The target is an Fe2OG dioxygenase domain-containing protein from Bacteroidota.

Target sequence: MKTVPFTTELLEIKKKIEIITKIEFNSCLLNLYRDGKDSNGWHADDEKELGLNPVIASISLGQERPFHLRNKKDKTLKHKMILEHGSLLLMKATTQHNWQHQIPKTRKPINKRINLTFRIIK

Starting nanobody, numbered sequentially along the chain: QVQLQESGGGLVQAGGSLRLSCAASGTIFSLYNMGWYRQAPGKEREFVAAIHNIGVTNYADSVKGRFTISRDNAKNTVYLQMNSLKPEDTAVYYCAVGGLINLFRERYDYWGQGTQVTVSS

Computed backbone of the complex, before any changes:
Amino acid sequence: MKTVPFTTELLEIKKKIEIITKIEFNSCLLNLYRDGKDSNGWHADDEKELGLNPVIASISLGQERPFHLRNKKDKTLKHKMILEHGSLLLMKATTQHNWQHQIPKTRKPINKRINLTFRIIK
Amino acid sequence: QVQLQESGGGLVQAGGSLRLSCAASGTIFSLYNMGWYRQAPGKEREFVAAIHNIGVTNYADSVKGRFTISRDNAKNTVYLQMNSLKPEDTAVYYCAVGGLINLFRERYDYWGQGTQVTVSS
């Protein structure tokens, strides 16, 4: 049963996030960033199946990475932050509709990062 | 640069009410989590209330049922409605802004200068 140790650790993180957000999530996506070449280009997560007011909770584990935001309509509106170990990014539909985000590539030698994305799938 | 300006503090009798405001400038207010902290003389700063960018609120046990945090993204302002005030609520109240919650440690990137609340018996 290879899912039991993995599921237990996931449930502990899920519980912490649910206490903070007061939201019960029913799905989790895991992404591994092995080094600086693994990245995410500019995008938004505004899929129709997430419903009218989706909340996405993203938790970063391991190597910190830069996280960049830009406004879809006004490119001079930008924001940068660091996704540190333990960081919880909470995004609502309005954020996804108005903003794109990325994790830029880097050539610096950096360690692995895991991202867990919790959602409510209907 | 984020700048925070608290207002609404003052002297009030026990059982009374005050409403604190914190105006934020220089950032994308709707993307940030906001909080209120307080510090009484000779004590460490303590958590009072937080409101996340998704609208979820959290309160310290000592203020639950008496204090309400809210935000107005159009005005870049967060509020703390304080009802049924007690002398132990006397403190400097600080507004705080952070981009992200951390599951393992508190993180707020910007702090206001504070506003004094004094509750007399």

Every structure and change in binding described here is a computer prediction, not a laboratory observation.

## Mutant 1: positions 54, 100 and 105

The nanobody takes three swaps: isoleucine 54 to methionine in CDR2, and leucine 100 to phenylalanine and arginine 105 to threonine in CDR3. Ile54 rests against the target's Thr21, Val55, Leu90 and Lys92, Leu100 touches its Met81, Ser87 and Leu89, and Arg105 forms a salt bridge with its Glu84.

The mutant comes out behind the starting design in the prediction. It has no reliable pose from which to read contacts. Losing the salt bridge or crowding a nonpolar contact could be responsible, but the swaps cannot be judged separately.

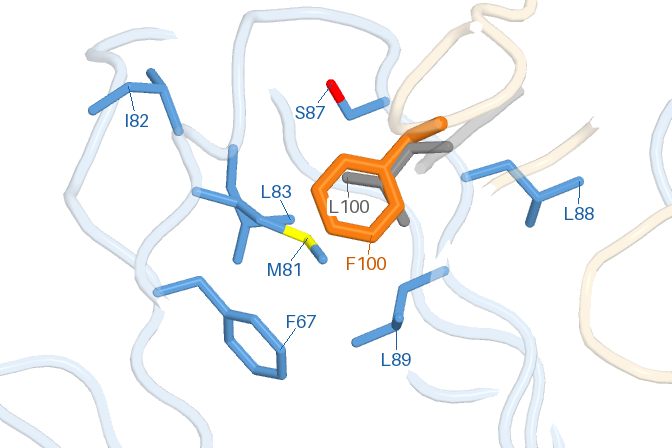
Leucine 100 to phenylalanine, with the old side chain gray, the new one orange, and target residues including Met81, Ser87 and Leu89 blue. Here and below, any dashes link polar atoms that lie close in one sampled model; only those that persist from model to model count as bonds in the text.

## Mutant 2: positions 28, 53 and 100

Each CDR receives one swap: isoleucine 28 to serine, asparagine 53 to arginine and leucine 100 to glycine. Ile28 leans on the target's His79 and Trp99, Asn53 hydrogen-bonds to its Leu90 backbone, and Leu100 covers its Met81, Ser87 and Leu89.

The prediction puts this mutant behind, so the starting design remains the current lead. Its placement on the target is uncertain. Two swaps strip away nonpolar surface and the other replaces a short hydrogen-bonding side chain, so any of them might contribute.

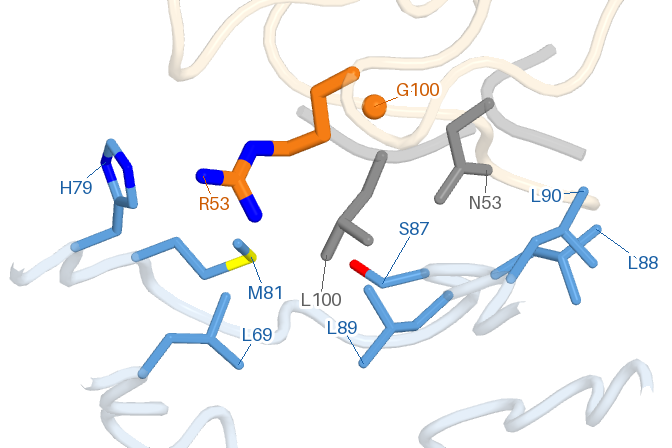
Leucine 100 to glycine and asparagine 53 to arginine, near target Met81, Ser87, Leu89 and Leu90.

## Mutant 3: positions 100, 102 and 107

All three swaps fall in CDR3: leucine 100 to valine, asparagine 102 to arginine and arginine 107 to tyrosine. Leu100 contacts the target's Met81, Ser87 and Leu89. Asn102 hydrogen-bonds to the target's His85 backbone and touches its Gly86, while Arg107 pairs with its Glu84.

This mutant comes out ahead in the prediction and becomes the current lead, carrying all three swaps forward. Val100 lies along target Ser87, Leu88 and Leu89. Arg102 takes over a salt bridge to target Glu84, and Tyr107 makes no lasting contact. The nanobody's Asn53 and Ile101 gain packing against target Leu90, and its Leu103 against target Gly86, although its Tyr32 loses a hydrogen bond to target His79. CDR3 may settle more snugly along the target strand, but no single swap can claim the gain.

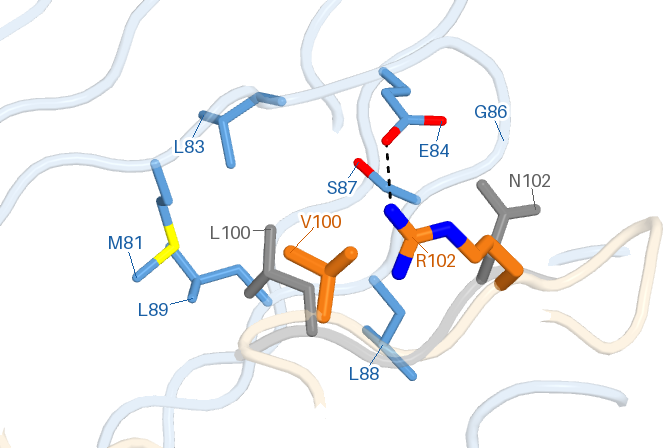
Leucine 100 to valine and asparagine 102 to arginine, beside target Glu84, Ser87, Leu88 and Leu89.

## Mutant 4: position 28

Isoleucine 28 to serine now appears alone. In the current lead, this CDR1 residue sits against the rings of target His79 and Trp99.

In the prediction the mutant falls far behind. No dependable pose emerges, but the likely cause is that small, polar serine cannot cover those rings as a hydrocarbon side chain does.

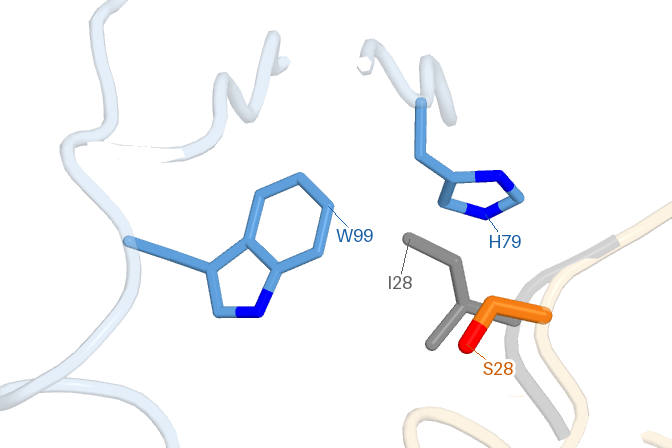
Isoleucine 28 to serine, with target His79 and Trp99.

## Mutant 5: position 53

The only swap is asparagine 53 to arginine in CDR2. Asn53 both touches target Leu90 and hydrogen-bonds to its backbone.

The result lands far behind the current lead in the prediction, with its binding geometry unresolved. A backbone partner has little freedom to move, so asparagine's short amide probably suits a distance that the long, charged arginine overshoots.

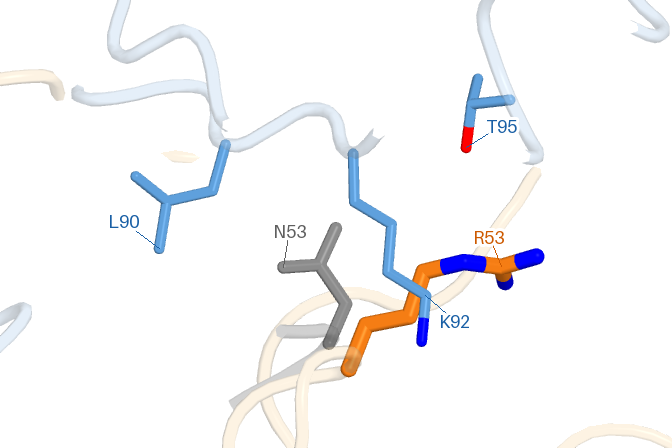
Asparagine 53 to arginine, near target Leu90, Lys92 and Thr95.

## Mutant 6: positions 28, 53 and 101

This mutant combines isoleucine 28 to phenylalanine, asparagine 53 to aspartate and isoleucine 101 to valine. Ile28 meets target His79 and Trp99, and Asn53 bonds to target Leu90. Ile101, in CDR3, touches the target's Ile20, Leu88 and Leu90 and shares a backbone hydrogen bond with that Leu88.

Together they come out far behind in the prediction, and the new contacts are unknown. Aspartate's side chain cannot donate a hydrogen bond as asparagine's can, which may matter, though so may the bulkier ring or the shorter valine.

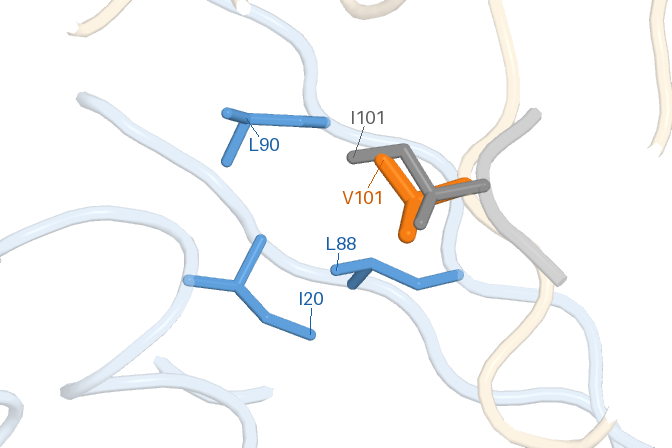
Isoleucine 101 to valine, among target Ile20, Leu88 and Leu90.

## Mutant 7: position 56

Valine 56 to tryptophan changes a CDR2 residue that lies against target Thr21 and Lys22.

The prediction leaves this mutant far behind and gives it no trustworthy pose. There may simply be too little room for an indole ring where CDR2 approaches the end of the target's helix.

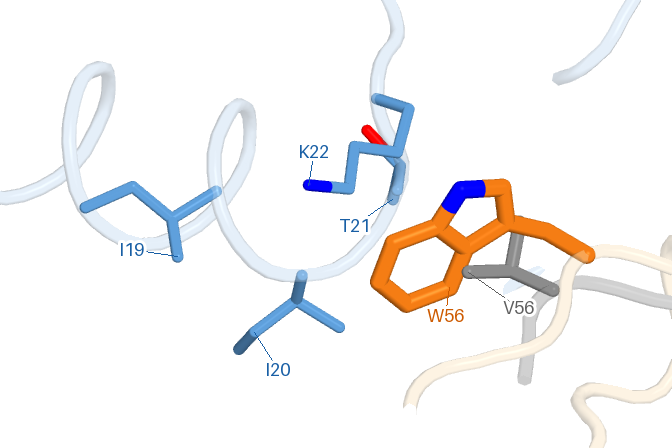
Valine 56 to tryptophan, beside target Ile19, Ile20, Thr21 and Lys22.

## Mutant 8: positions 32, 101 and 104

The swaps are tyrosine 32 to arginine in CDR1, with isoleucine 101 to valine and phenylalanine 104 to tyrosine in CDR3. Tyr32 rests on the target's His79, Ile101 on its Ile20, Leu88 and Leu90, and Phe104 on its Leu61, His85 and Gly86.

This combination finishes far behind in the prediction, without a clear docking arrangement. Trading a ring for a charge, trimming a methyl group and adding a hydroxyl near a leucine could each disturb the packing.

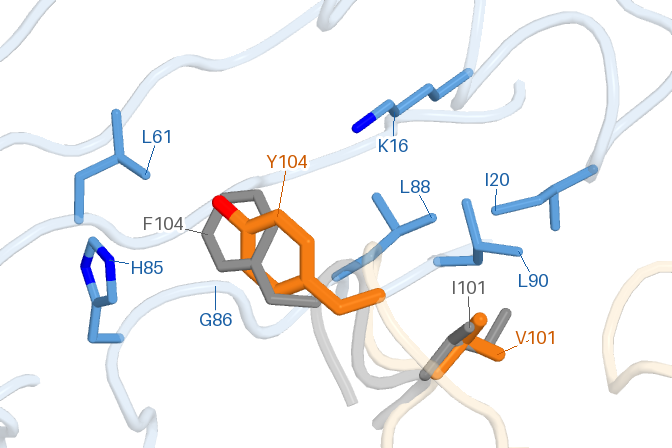
Isoleucine 101 to valine and phenylalanine 104 to tyrosine, with target Ile20, Leu61, His85 and Leu88.

## Mutant 9: position 53

Asparagine 53 to lysine replaces the amide that bonds to the target's Leu90 backbone with a flexible, charged side chain.

Lysine comes out far behind in the prediction, and the complex cannot be placed with confidence. It can donate hydrogen bonds, as arginine can, so donating alone seems insufficient. Short reach, neutrality or both probably matter here.

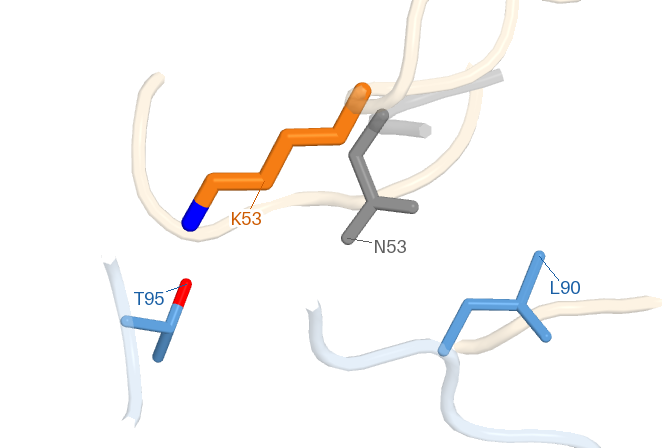
Asparagine 53 to lysine, near target Leu90 and Thr95.

## Mutant 10: position 101

Isoleucine 101 to leucine moves a side-chain branch without changing size. Ile101 contacts target Ile20, Leu88 and Leu90, and pairs its backbone with that of Leu88.

The prediction places the mutant ahead, and Leu101 joins the current lead. It keeps the backbone bond and packing with target Leu88, but not the other two contacts. The nanobody's Arg102 gains packing against target Glu84, while its Leu31 and Leu103 lose packing against target Leu69 and Gly86, respectively. These contacts do not readily explain the gain, although leucine's shape may fit better beside the strand.

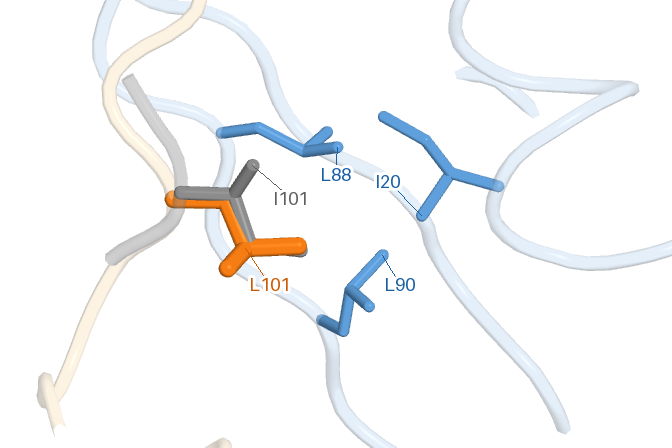
Isoleucine 101 to leucine, among target Ile20, Leu88 and Leu90.

## Mutant 11: position 27

Threonine 27 to tyrosine enlarges a CDR1 residue that only grazes target His79.

The mutant trails far behind in the prediction and has no settled pose. So faint an original contact does not account for this. The ring might clash, or alter the loop that presents the nanobody's Ile28.

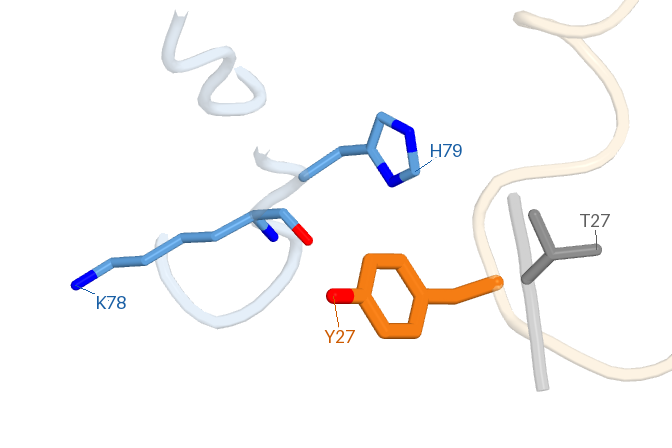
Threonine 27 to tyrosine, next to target Lys78 and His79.

## Mutant 12: position 31

Leucine 31 to isoleucine shifts a branch in CDR1. In the current lead, Leu31 touches target His79 and Trp99.

The two designs come out roughly level in the prediction, and the swap is not kept. Ile31 retains only the contact with target His79, and the nanobody's Asn53 loses a backbone hydrogen bond to target Lys92. Either nonpolar isomer appears adequate here.

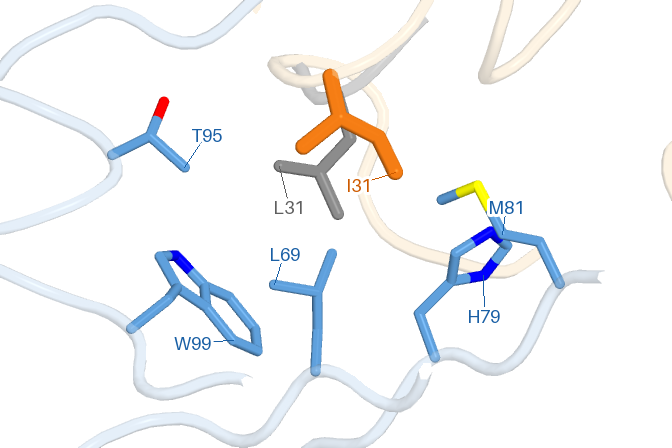
Leucine 31 to isoleucine, with target Leu69, His79 and Trp99.

## Mutant 13: positions 28, 53 and 101

Three side chains shrink: isoleucine 28 to threonine, asparagine 53 to serine and leucine 101 to valine. At this stage Ile28 touches target Trp99, Asn53 hydrogen-bonds with target Leu90 and Lys92, and Leu101 lies against target Leu88, backbone bonded to backbone.

The trio comes out far behind in the prediction. With no credible pose, one can only suggest that the smaller side chains fall short of their partners. Every mutant with Val101 fares poorly, but each also carries other swaps.

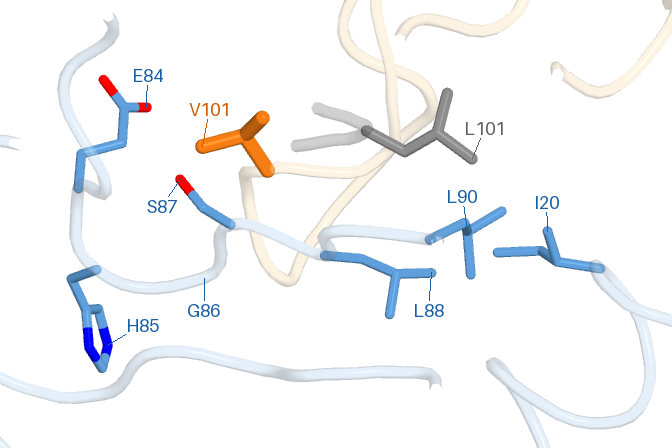
Leucine 101 to valine, near target Ile20, Leu88 and Leu90.

## Mutant 14: positions 53, 101 and 107

Asparagine 53 to arginine comes with leucine 101 to isoleucine and tyrosine 107 to threonine. Asn53 engages target Leu90 and Lys92, Leu101 pairs with target Leu88, and Tyr107 just brushes target Ile20.

The prediction sets this mutant far behind, with its contacts undetermined. Arg53 is the leading suspect because it causes a large setback alone, though restoring Ile101 also undoes an earlier gain.

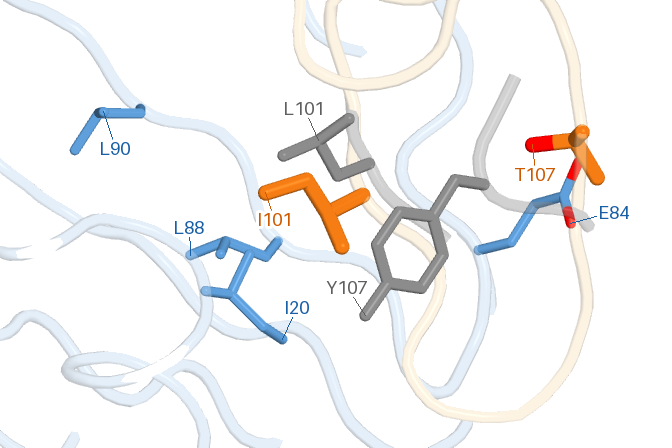
Leucine 101 to isoleucine and tyrosine 107 to threonine, with target Ile20, Glu84, Leu88 and Leu90.

## Mutant 15: position 58

Asparagine 58 to glutamate adds a negative charge to CDR2, where Asn58 makes only glancing contact with target Ile19, Ile20 and Lys22.

Despite the nearby lysine, the mutant ends up far behind in the prediction and lacks a convincing pose. Backbone carbonyls at the end of the target's helix may make this a poor place for a carboxylate.

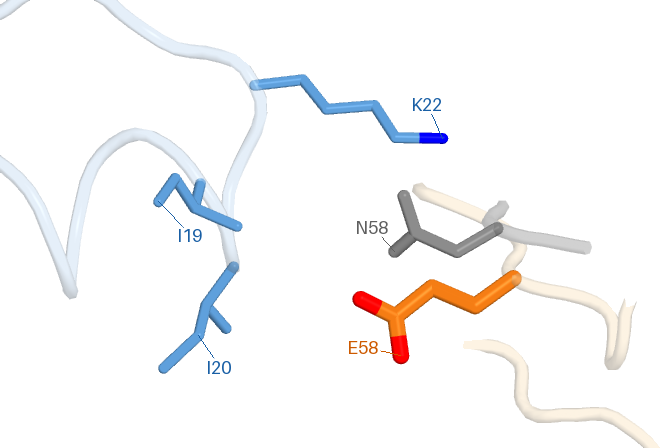
Asparagine 58 to glutamate, beside target Ile19, Ile20 and Lys22.

## Mutant 16: position 56

Valine 56 to serine puts a small polar group where the CDR2 valine meets target Thr21 and Lys22.

Serine comes out ahead in the prediction and is kept. It still touches target Thr21 and adds a hydrogen bond to the backbone of target Ile20. The nanobody's His52 and Asn58 also gain hydrogen bonds, to the backbones of target Ile20 and Ile19. Taken with the tryptophan result, this suggests that a small side chain lets CDR2 approach the helix end and satisfy its exposed carbonyls.

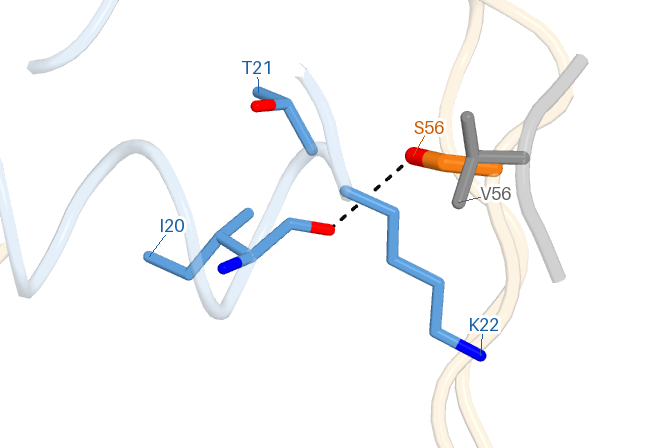
Valine 56 to serine, with target Ile20, Thr21 and Lys22.

## The resulting design

Mutant 16 is the best overall and comes out far ahead of the start in the prediction, with moderate confidence in its modelled interface. It carries valine 56 to serine, leucine 100 to valine, isoleucine 101 to leucine, asparagine 102 to arginine and arginine 107 to tyrosine.

Final sequence: QVQLQESGGGLVQAGGSLRLSCAASGTIFSLYNMGWYRQAPGKEREFVAAIHNIGSTNYADSVKGRFTISRDNAKNTVYLQMNSLKPEDTAVYYCAVGGVLRLFREYYDYWGQGTQVTVSS

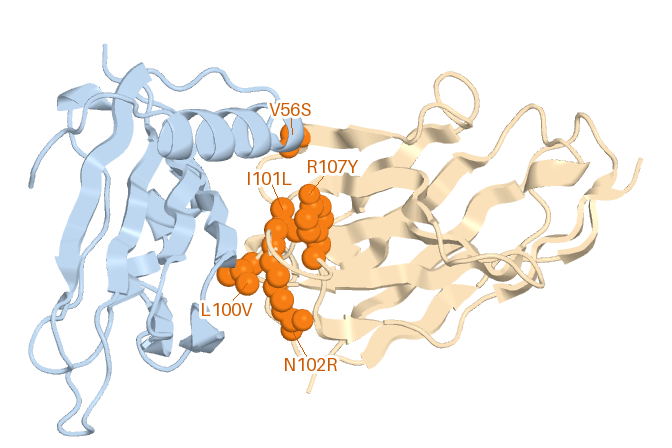
The final complex, with the target pale blue, the nanobody pale orange and the changed side chains as orange spheres.

## What this target wants

The predictions favor a nonpolar CDR3 running along target residues 86 to 89. The nanobody's Leu101 and Leu103 make backbone hydrogen bonds with target Leu88 and Gly86, with Val100 and Phe104 packing on either side. Its Arg102 and Arg105 supply positive charge beside target Glu84, with Arg105 holding the salt bridge in the final model. Val100, Arg102 and Tyr107 are supported only as a group.

In CDR2, the predictions favor asparagine at 53 against the target's Leu90 backbone, with the nonpolar Ile54 next to it. Neutral hydrogen-bonding groups at 52, 56 and 58 suit the backbone of target Ile19 and Ile20. In CDR1, Ile28 covers target His79 and Trp99, helped at His79 by the nanobody's Tyr32 and either leucine or isoleucine at 31.

The swaps most clearly predicted to weaken binding, and so the ones to avoid, are serine at 28, arginine or lysine at 53, tyrosine at 27, tryptophan at 56 and glutamate at 58.